Client: The target is a four helix bundle protein from Photobacterium: MQFQKLEVWKRSFNLTKQITLDVQNCKDFSFKDQISRSALSIPSNIAEGEERETNAEAARFLYIAKGSCGELYTQILLGKEIGYINSAKADTYLKEALSISRMLAGLIKYRKGNVR

The starting minibinder is: DEDEFEELKAEFKEDFAEIFNDFKESGNAEEFYEDLTELVEELFDEYIELGDSYVYELFDEFQELFSDAFSDEEFVKLFKQ

Predicted starting complex, target first:
Amino acid sequence: MQFQKLEVWKRSFNLTKQITLDVQNCKDFSFKDQISRSALSIPSNIAEGEERETNAEAARFLYIAKGSCGELYTQILLGKEIGYINSAKADTYLKEALSISRMLAGLIKYRKGNVR
Amino acid sequence: DEDEFEELKAEFKEDFAEIFNDFKESGNAEEFYEDLTELVEELFDEYIELGDSYVYELFDEFQELFSDAFSDEEFVKLFKQ
Repeated sequence: MQFQKLEVWKRSFNLTKQITLDVQNCKDFSFKDQISRSALSIPSNIAEGEERETNAEAARFLYIAKGSCGELYTQILLGKEIGYINSAKADTYLKEALSISRMLAGLIKYRKGNVR
Repeated sequence: DEDEFEELKAEFKEDFAEIFNDFKESGNAEEFYEDLTELVEELFDEYIELGDSYVYELFDEFQELFSDAFSDEEFVKLFKQ
């Protein structure tokens, strides 16, 4: 699971970078701030879970990261429809956020199966 | 199975319609965002264990419903207030 955790961290970090750059010139500061926070929360909570002593604590941080994927997905959808994010890029980000959420679900299931 | 998937899809579409209708009546963008986010998180949490083809179909349907709702000029006008 360590290489899978590293992979989901790398992908979430790259997604955060891409979105942050795409919205850097957005004049809606509330949208820019919210979407950037949601995106950054994913790799941050994956990393925090890595530092936990128990599988139960680690899984809790992965759940937080997965919830942030849901927030991010919603924000990308809105950004696409109101013109803050280019449609083709938004579609790519939506697929990536879904993929990351599925990887997190697998890691959470693994952590729960190893609870001691 | 396909029957279970179609039932889940129907429930999701009903929830979606309620969220959008509530926004049309209230004009409360913050509540709309919160309710929509909760629906998305439910999809991520409860339906993620479906096979890949079902999950991608469900999210494609969600994106289409979202796009259709935002094609309504009255809805967009209300949202941008």

Consultant: All structures and binding outcomes here are computed predictions, not measurements.

Client: The first candidate carries V40S and S67F. Binder Val40 rests against target Gly70 and Tyr73, while binder Ser67 grazes target Glu81. Does the pair strengthen or weaken the complex?

Consultant: It is predicted to weaken it, so the starting design remains our reference, the best so far. Ser40 hydrogen-bonds to target Thr74 and the Gly70 backbone but leaves Tyr73, and binder Tyr33 and Val55 lose some packing. Phe67 still only grazes Glu81. The new polar bonds may not repay the lost nonpolar contact.

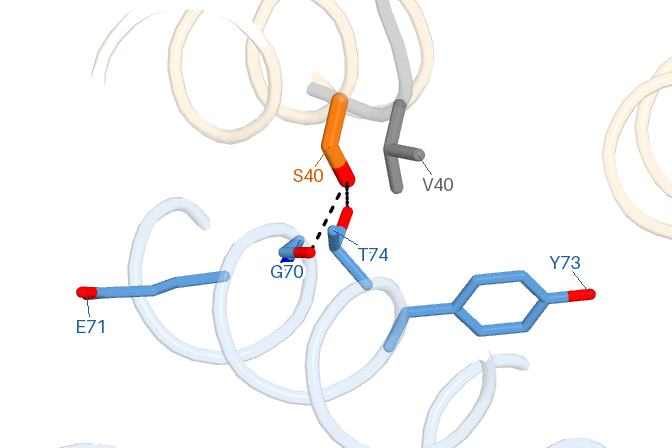
V40S beside target Gly70, Glu71, Tyr73 and Thr74, with the old side chain gray, the new one orange and target residues blue. These views use one predicted model apiece and draw its polar contacts as dashes; the text goes by what most predictions agree on, which may be fewer bonds.

Client: Binder Glu57, in helix 3, has no lasting target contact. True or false: E57K would outperform the reference in binding.

Consultant: True, it is predicted to, and it becomes the reference. Lys57 makes no lasting contact either, but binder Tyr47 now engages target Leu98, Ser101 and the Arg102 backbone, while binder Ile48 leaves Arg102. Any benefit seems indirect, perhaps from easing repulsion within a very acidic binder.

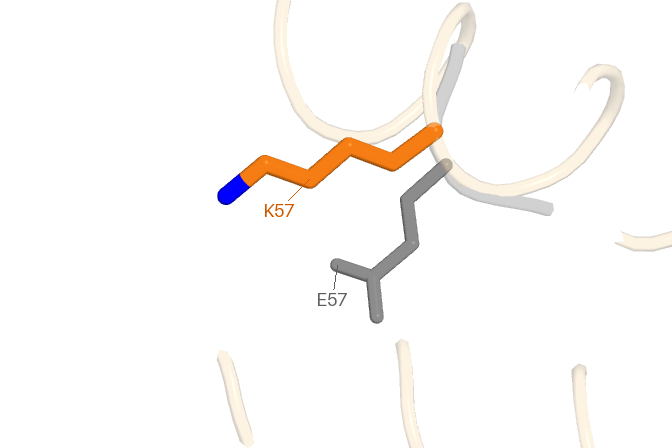
E57K, with no target residue near enough to draw.

Client: Binder Asn21 in helix 1 and Leu78 in helix 4 also lack steady target contacts. How would N21A with L78N change the interaction?

Consultant: It would be expected to weaken it. Neither new residue engages the target, and binder Glu41 slips off target Gly70. The contacts explain little, though a polar asparagine in place of leucine might disturb the binder's own packing.

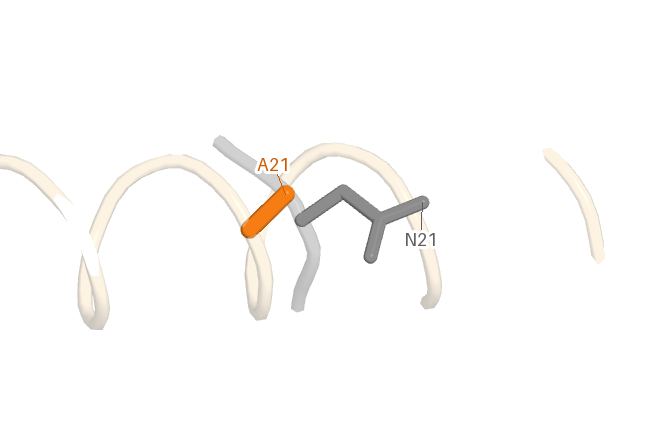
N21A, with no target residue close enough to show.

Client: Binder Glu41 lies against target Gly70, and binder Phe59 against target Tyr73 and Leu98. How should E41F with F59I rank against the reference in binding?

Consultant: Below it, by prediction. Phe41 covers target Gly67 and Gly70, but Ile59 keeps only Leu98, and binder Phe44 and Tyr47 lose hydrogen bonds to the target. Losing the aromatic contact with Tyr73 is a plausible cost, although the two changes cannot be separated.

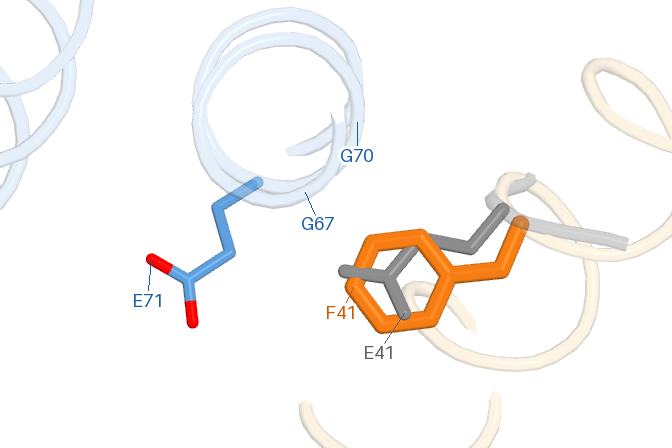
E41F with target Gly67, Gly70 and Glu71.

Client: Binder Tyr47 contacts target Leu98, Ser101 and Arg102, partly through hydrogen bonds, and binder Ser67 brushes target Glu81. Does Y47T with S67H strengthen or weaken the complex?

Consultant: Neither, in the predictions, so the reference stands. Thr47 has no steady target contact, and His67 only brushes Glu81. The binder shifts, gaining contacts with target Asp28, Ser30 and Leu78 while losing others with Thr74 and Gln75. Those gains may offset the losses.

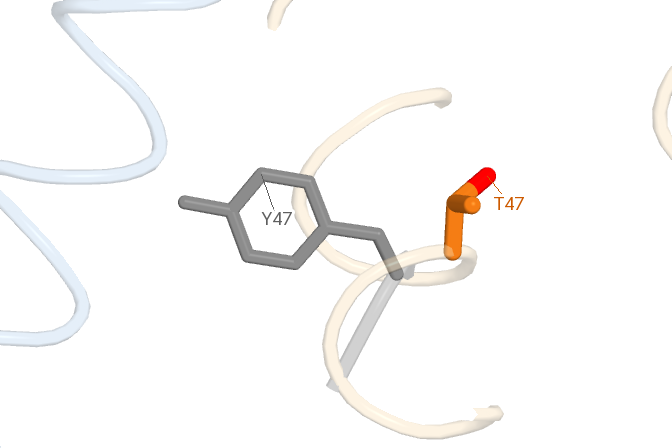
Y47T, with the old binder laid onto the new pose and no target residue near enough to draw.

Client: Binder Gly51 sits in a loop without a steady target partner, and binder Asp52 forms a salt bridge with target Arg102. True or false: G51S with D52E would outperform the reference.

Consultant: True, it is modelled to bind better, and both changes carry forward. Ser51 stays off the target, Glu52 lies against Arg102 without the salt bridge, and binder Phe70 loses target Ile82. These contacts don't explain the gain. Possibly the pair suits the turn into helix 3.

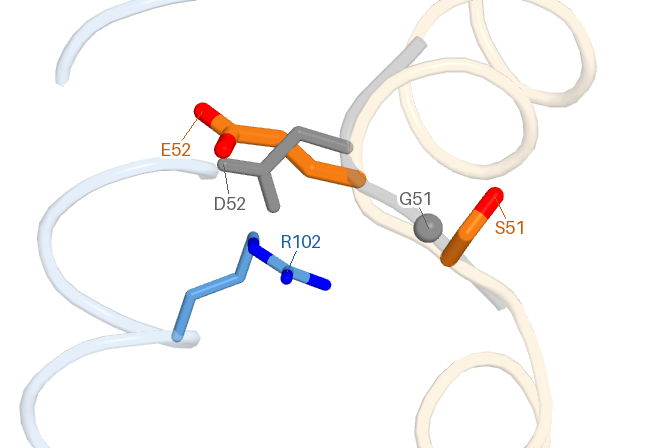
D52E and G51S with target Arg102.

Client: Binder Tyr33 meets target Thr74, Gln75 and Leu78, and binder Tyr47 meets target Leu98, Ser101 and Arg102. Both make hydrogen bonds. How would Y33I with Y47M change the interaction?

Consultant: It would strengthen it, according to the predictions, giving a new reference. Ile33 keeps only Leu78, while Met47 keeps its neighbours without the hydrogen bonds. Binder Phe62 gains target Tyr73, binder Lys80 bonds to the backbone of target Ile82, and binder Glu52 loosens from Arg102. Slimmer nonpolar side chains may let the helices settle better, but neither change can take sole credit.

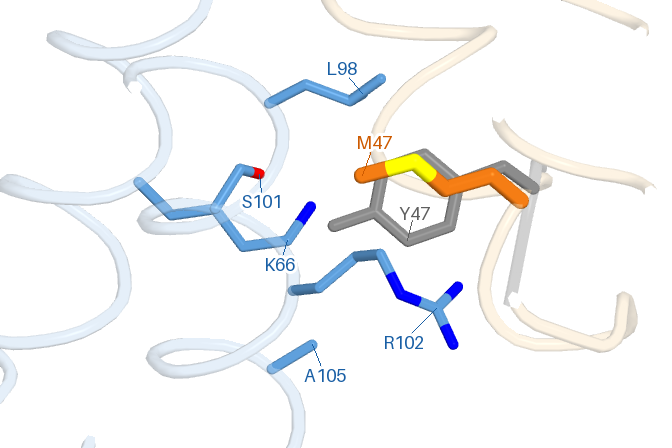
Y47M among target Lys66, Leu98, Ser101, Arg102 and Ala105.

Client: Binder Phe70 leans on target Leu78 and Glu81. Where should F70Y rank against the reference?

Consultant: Far below it in predicted binding. Tyr70 touches target Glu81 and Ile82 but leaves Leu78, and binder Lys80 loses its hydrogen bond. The only addition is a hydroxyl, which probably fits poorly here and draws the ring off the leucine.

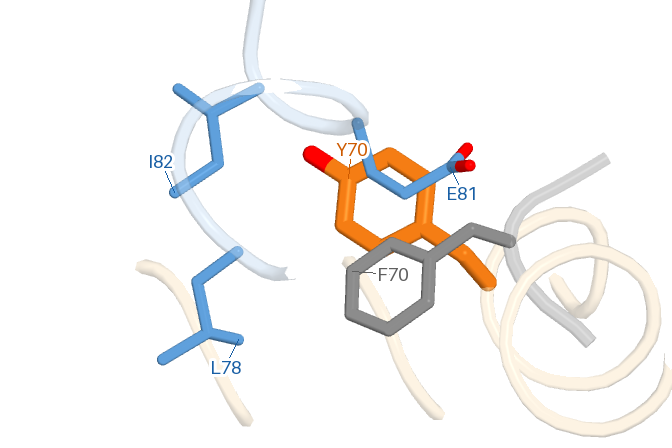
F70Y with target Leu78, Glu81 and Ile82.

Client: Binder Gln63 hydrogen-bonds to target Tyr73. Does Q63F strengthen or weaken the complex?

Consultant: It weakens the modelled complex greatly. Phe63 presses against target Leu77 and Lys80, but the bond to Tyr73 is gone, as is the one from the binder's own Lys80 to target Ile82. The tyrosine hydroxyl likely needs a polar partner, and a bulky ring may also crowd the site.

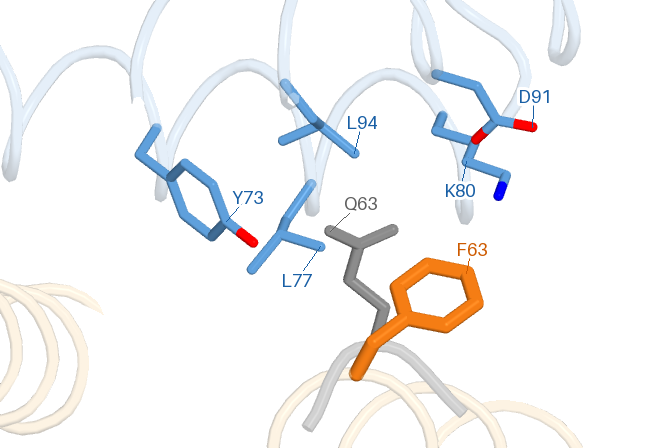
Q63F among target Tyr73, Leu77, Lys80, Asp91 and Leu94.

Client: Binder Phe62 sits against target Tyr73 and Leu77. True or false: F62I would outperform the reference.

Consultant: False, it is expected to bind far worse. Ile62 hardly reaches Leu77 and misses Tyr73. Binder Met47 and Phe66 also lose target Arg102 and Glu81, respectively. Being nonpolar seems insufficient here, since the shorter, branched isoleucine lacks the ring's reach.

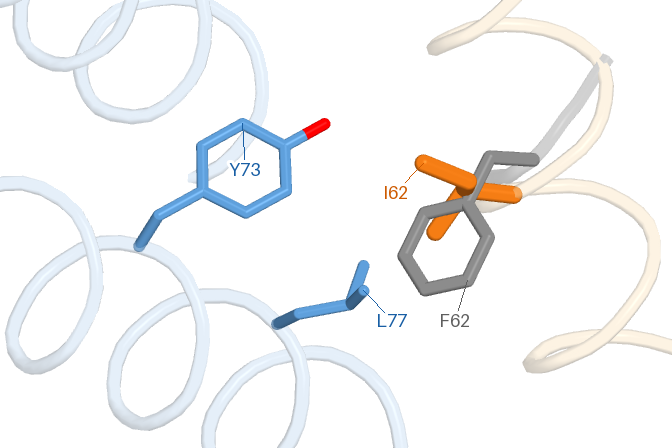
F62I with target Tyr73 and Leu77.

Client: Binder Phe44 nestles among target Cys69, Gly70, Tyr73, Leu98 and Ser101, with its backbone bonded to Lys66. Binder Phe59 shares Tyr73 and Leu98. How would F44K with F59I change the interaction?

Consultant: It would weaken it severely, by prediction, and no reliable bound arrangement emerges. Burying lysine's charge in a largely nonpolar hollow is a likely cause. The earlier candidate with F59I still had a defined pose, which points toward position 44 without isolating it.

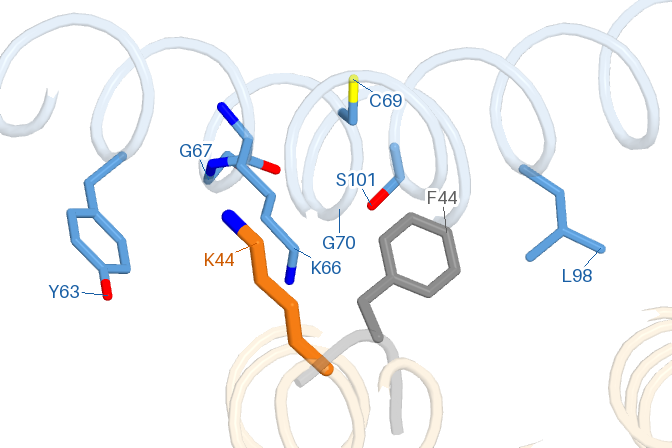
F44K laid onto the earlier design's pose, with target Lys66, Cys69, Gly70, Leu98 and Ser101 among the residues drawn.

Client: Binder Ser67 skims target Glu81, and binder Phe70 covers target Leu78 and Glu81. How should S67K with F70N rank?

Consultant: Below the reference in computed binding. Lys67 still only skims Glu81, forming no salt bridge, Asn70 has no stable contact, and binder Lys80 loses its hydrogen bond. As with tyrosine at 70, uncovering target Leu78 may be the cost.

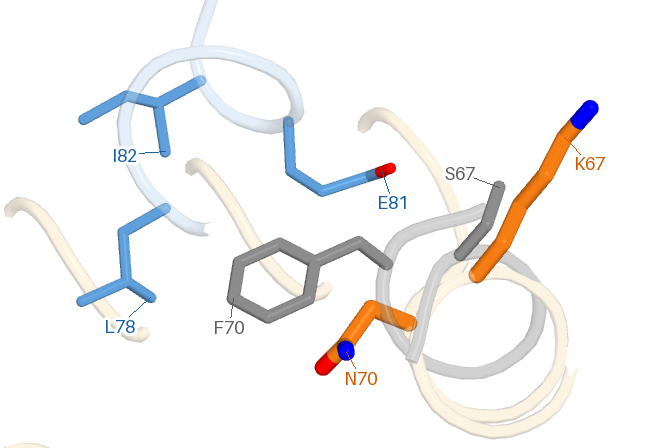
F70N and S67K with target Leu78, Glu81 and Ile82.

Client: Binder Val40 touches target Gly70 and Tyr73, and binder Phe66 spans target Leu77, Leu78 and Glu81. Does V40T with F66L strengthen or weaken the complex?

Consultant: The prediction is that it weakens it. Thr40 keeps valine's contacts and hydrogen-bonds to target Thr74. Binder Leu66 and Phe79 both miss target Leu78, and binder Lys80 leaves target Ile82. Serine and threonine both hint that position 40 dislikes a hydroxyl, but each comes with another change.

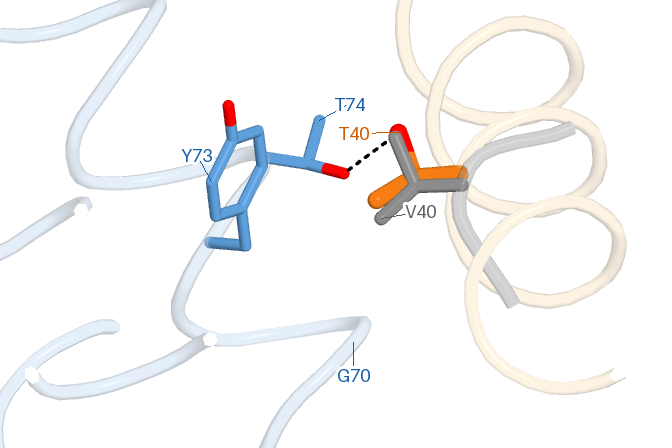
V40T with target Gly70, Tyr73 and Thr74.

Client: Binder Ile48 only just reaches target Ala105. True or false: I48G would outperform the reference.

Consultant: False, it is predicted to underperform. Gly48 has no lasting contact, and binder Met47 loses target Arg102. Glycine favors flexibility over helix formation, so it may loosen the end of helix 2.

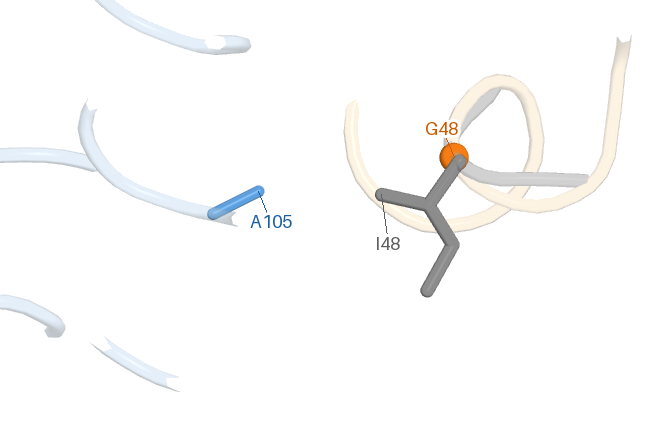
I48G with target Ala105.

Client: Binder Phe12, in helix 1, has no steady target contact, while binder Phe44 fills the hollow between target Gly70 and Leu98. How would F12K with F44I change the interaction?

Consultant: It would be expected to weaken it sharply, leaving no trustworthy pose to read contacts from. Isoleucine may fill the hollow poorly, and Lys12 may disrupt the binder's core. Either could be responsible.

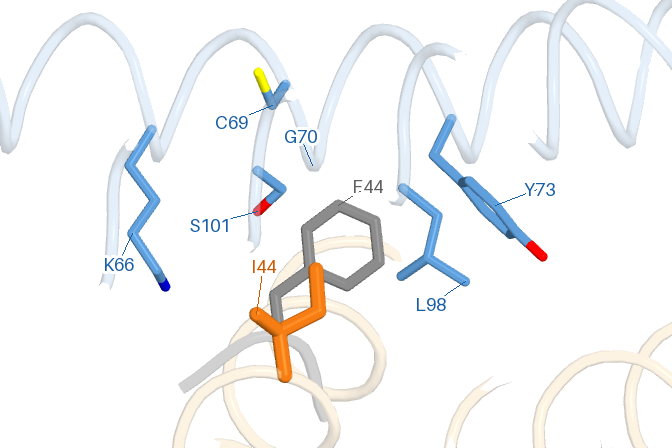
F44I among target Lys66, Cys69, Gly70, Tyr73, Leu98 and Ser101.

Client: Binder Ile33 rests on target Leu78, and binder Glu52 lightly touches target Arg102. Where should I33M with E52P rank?

Consultant: Far below the reference, as modelled. Met33 reaches target Gln75 as well as Leu78, Pro52 still grazes Arg102, and binder Met47 loses that arginine. Such modest differences hardly explain the drop. Proline may distort the backbone where helix 3 begins.

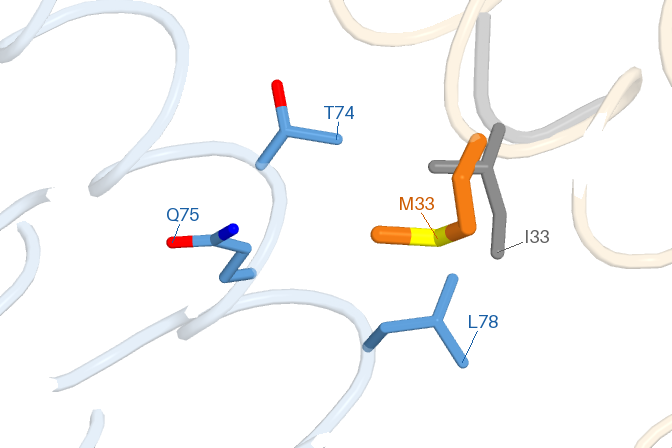
I33M with target Thr74, Gln75 and Leu78.

Client: Binder Glu41 lies on target Gly70, near the similarly charged Glu71, and binder Ile48 brushes target Ala105. Does E41K with I48E strengthen or weaken the complex?

Consultant: It strengthens the predicted complex, and this becomes the reference. Lys41 lies along target Gly67 and forms a salt bridge with Glu71. Glu48 bridges to target Lys66 and Lys109 while resting on Ala105. Matching charges likely explains the gain, with a repulsion turned into an attraction, though each change's share is unknown.

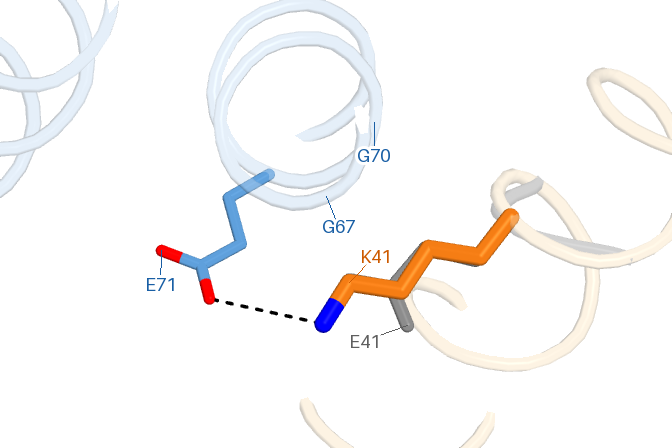
E41K with target Gly67, Gly70 and Glu71.

Client: Binder Phe66 contacts target Leu77, Leu78 and Glu81, the last of which binder Ser67 grazes. True or false: F66V with S67A would outperform the reference.

Consultant: True, its computed binding is better, and both changes are kept. Val66 touches only Leu77, and Ala67 still grazes Glu81. Binder Leu36 gains target Leu78, and binder Thr37 gains target Thr74. A smaller residue at 66 may let helix 2 sit closer, and alanine may steady helix 3.

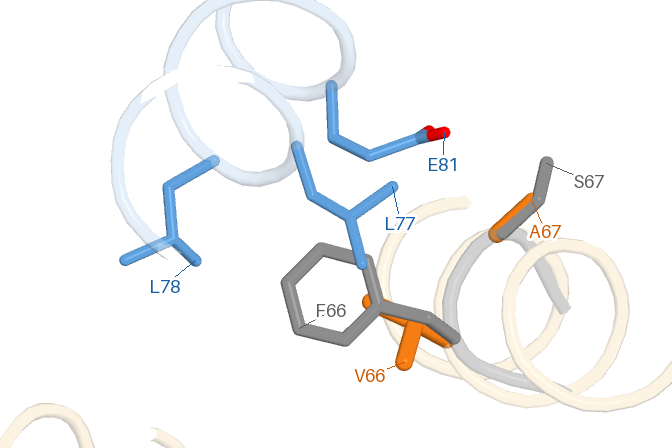
F66V and S67A with target Leu77, Leu78 and Glu81.

Client: Which design is best overall?

Consultant: That candidate, which combines Y33I, E41K, Y47M, I48E, G51S, D52E, E57K, F66V and S67A. It is predicted to bind far better than the start, with a confidently modelled interface. Its sequence is: DEDEFEELKAEFKEDFAEIFNDFKESGNAEEFIEDLTELVKELFDEMEELSESYVYKLFDEFQELVADAFSDEEFVKLFKQ

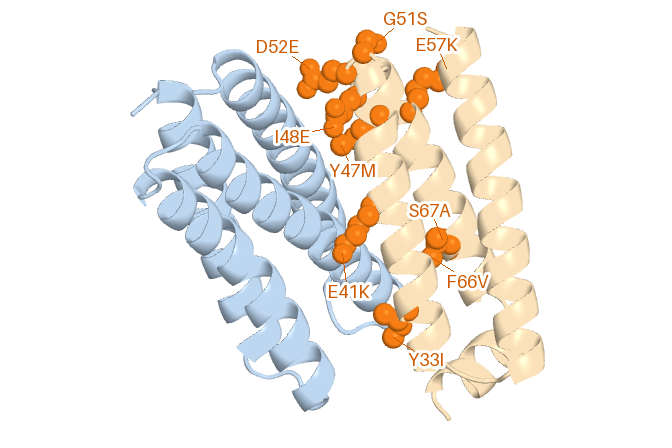
The whole final complex, with the target pale blue, the binder pale orange and side chains that differ from the start as orange spheres.

Client: What does this target want from a binder?

Consultant: The predictions favor a nonpolar face on binder helices 2 and 3. At its centre, binder Phe44, Phe59 and Phe62 surround target Tyr73 and between them reach Leu77 and Leu98, with binder Val40 over target Gly70. Binder Gln63 gives Tyr73 a hydrogen-bonding partner, and binder Phe70 covers target Leu78. The evidence is cleanest at 62, 63 and 70, each changed alone.

At the rim, they favor complementary charges: binder Lys41 facing target Glu71, and binder Glu48 facing target Lys66 and Lys109. Bigger is not always better, since binder Ile33, Met47 and Val66 all replace rings in improved candidates, though always in paired changes.

They argue against shortening binder Phe62, putting a bulky nonpolar ring at 63, adding polarity at 70 or placing glycine at 48. With less certainty about the cause, they also disfavor losing the rings at 44 and 59, a hydroxyl at 40, proline at 52, and polar replacements for binder Phe12 and Leu78, which may support its fold.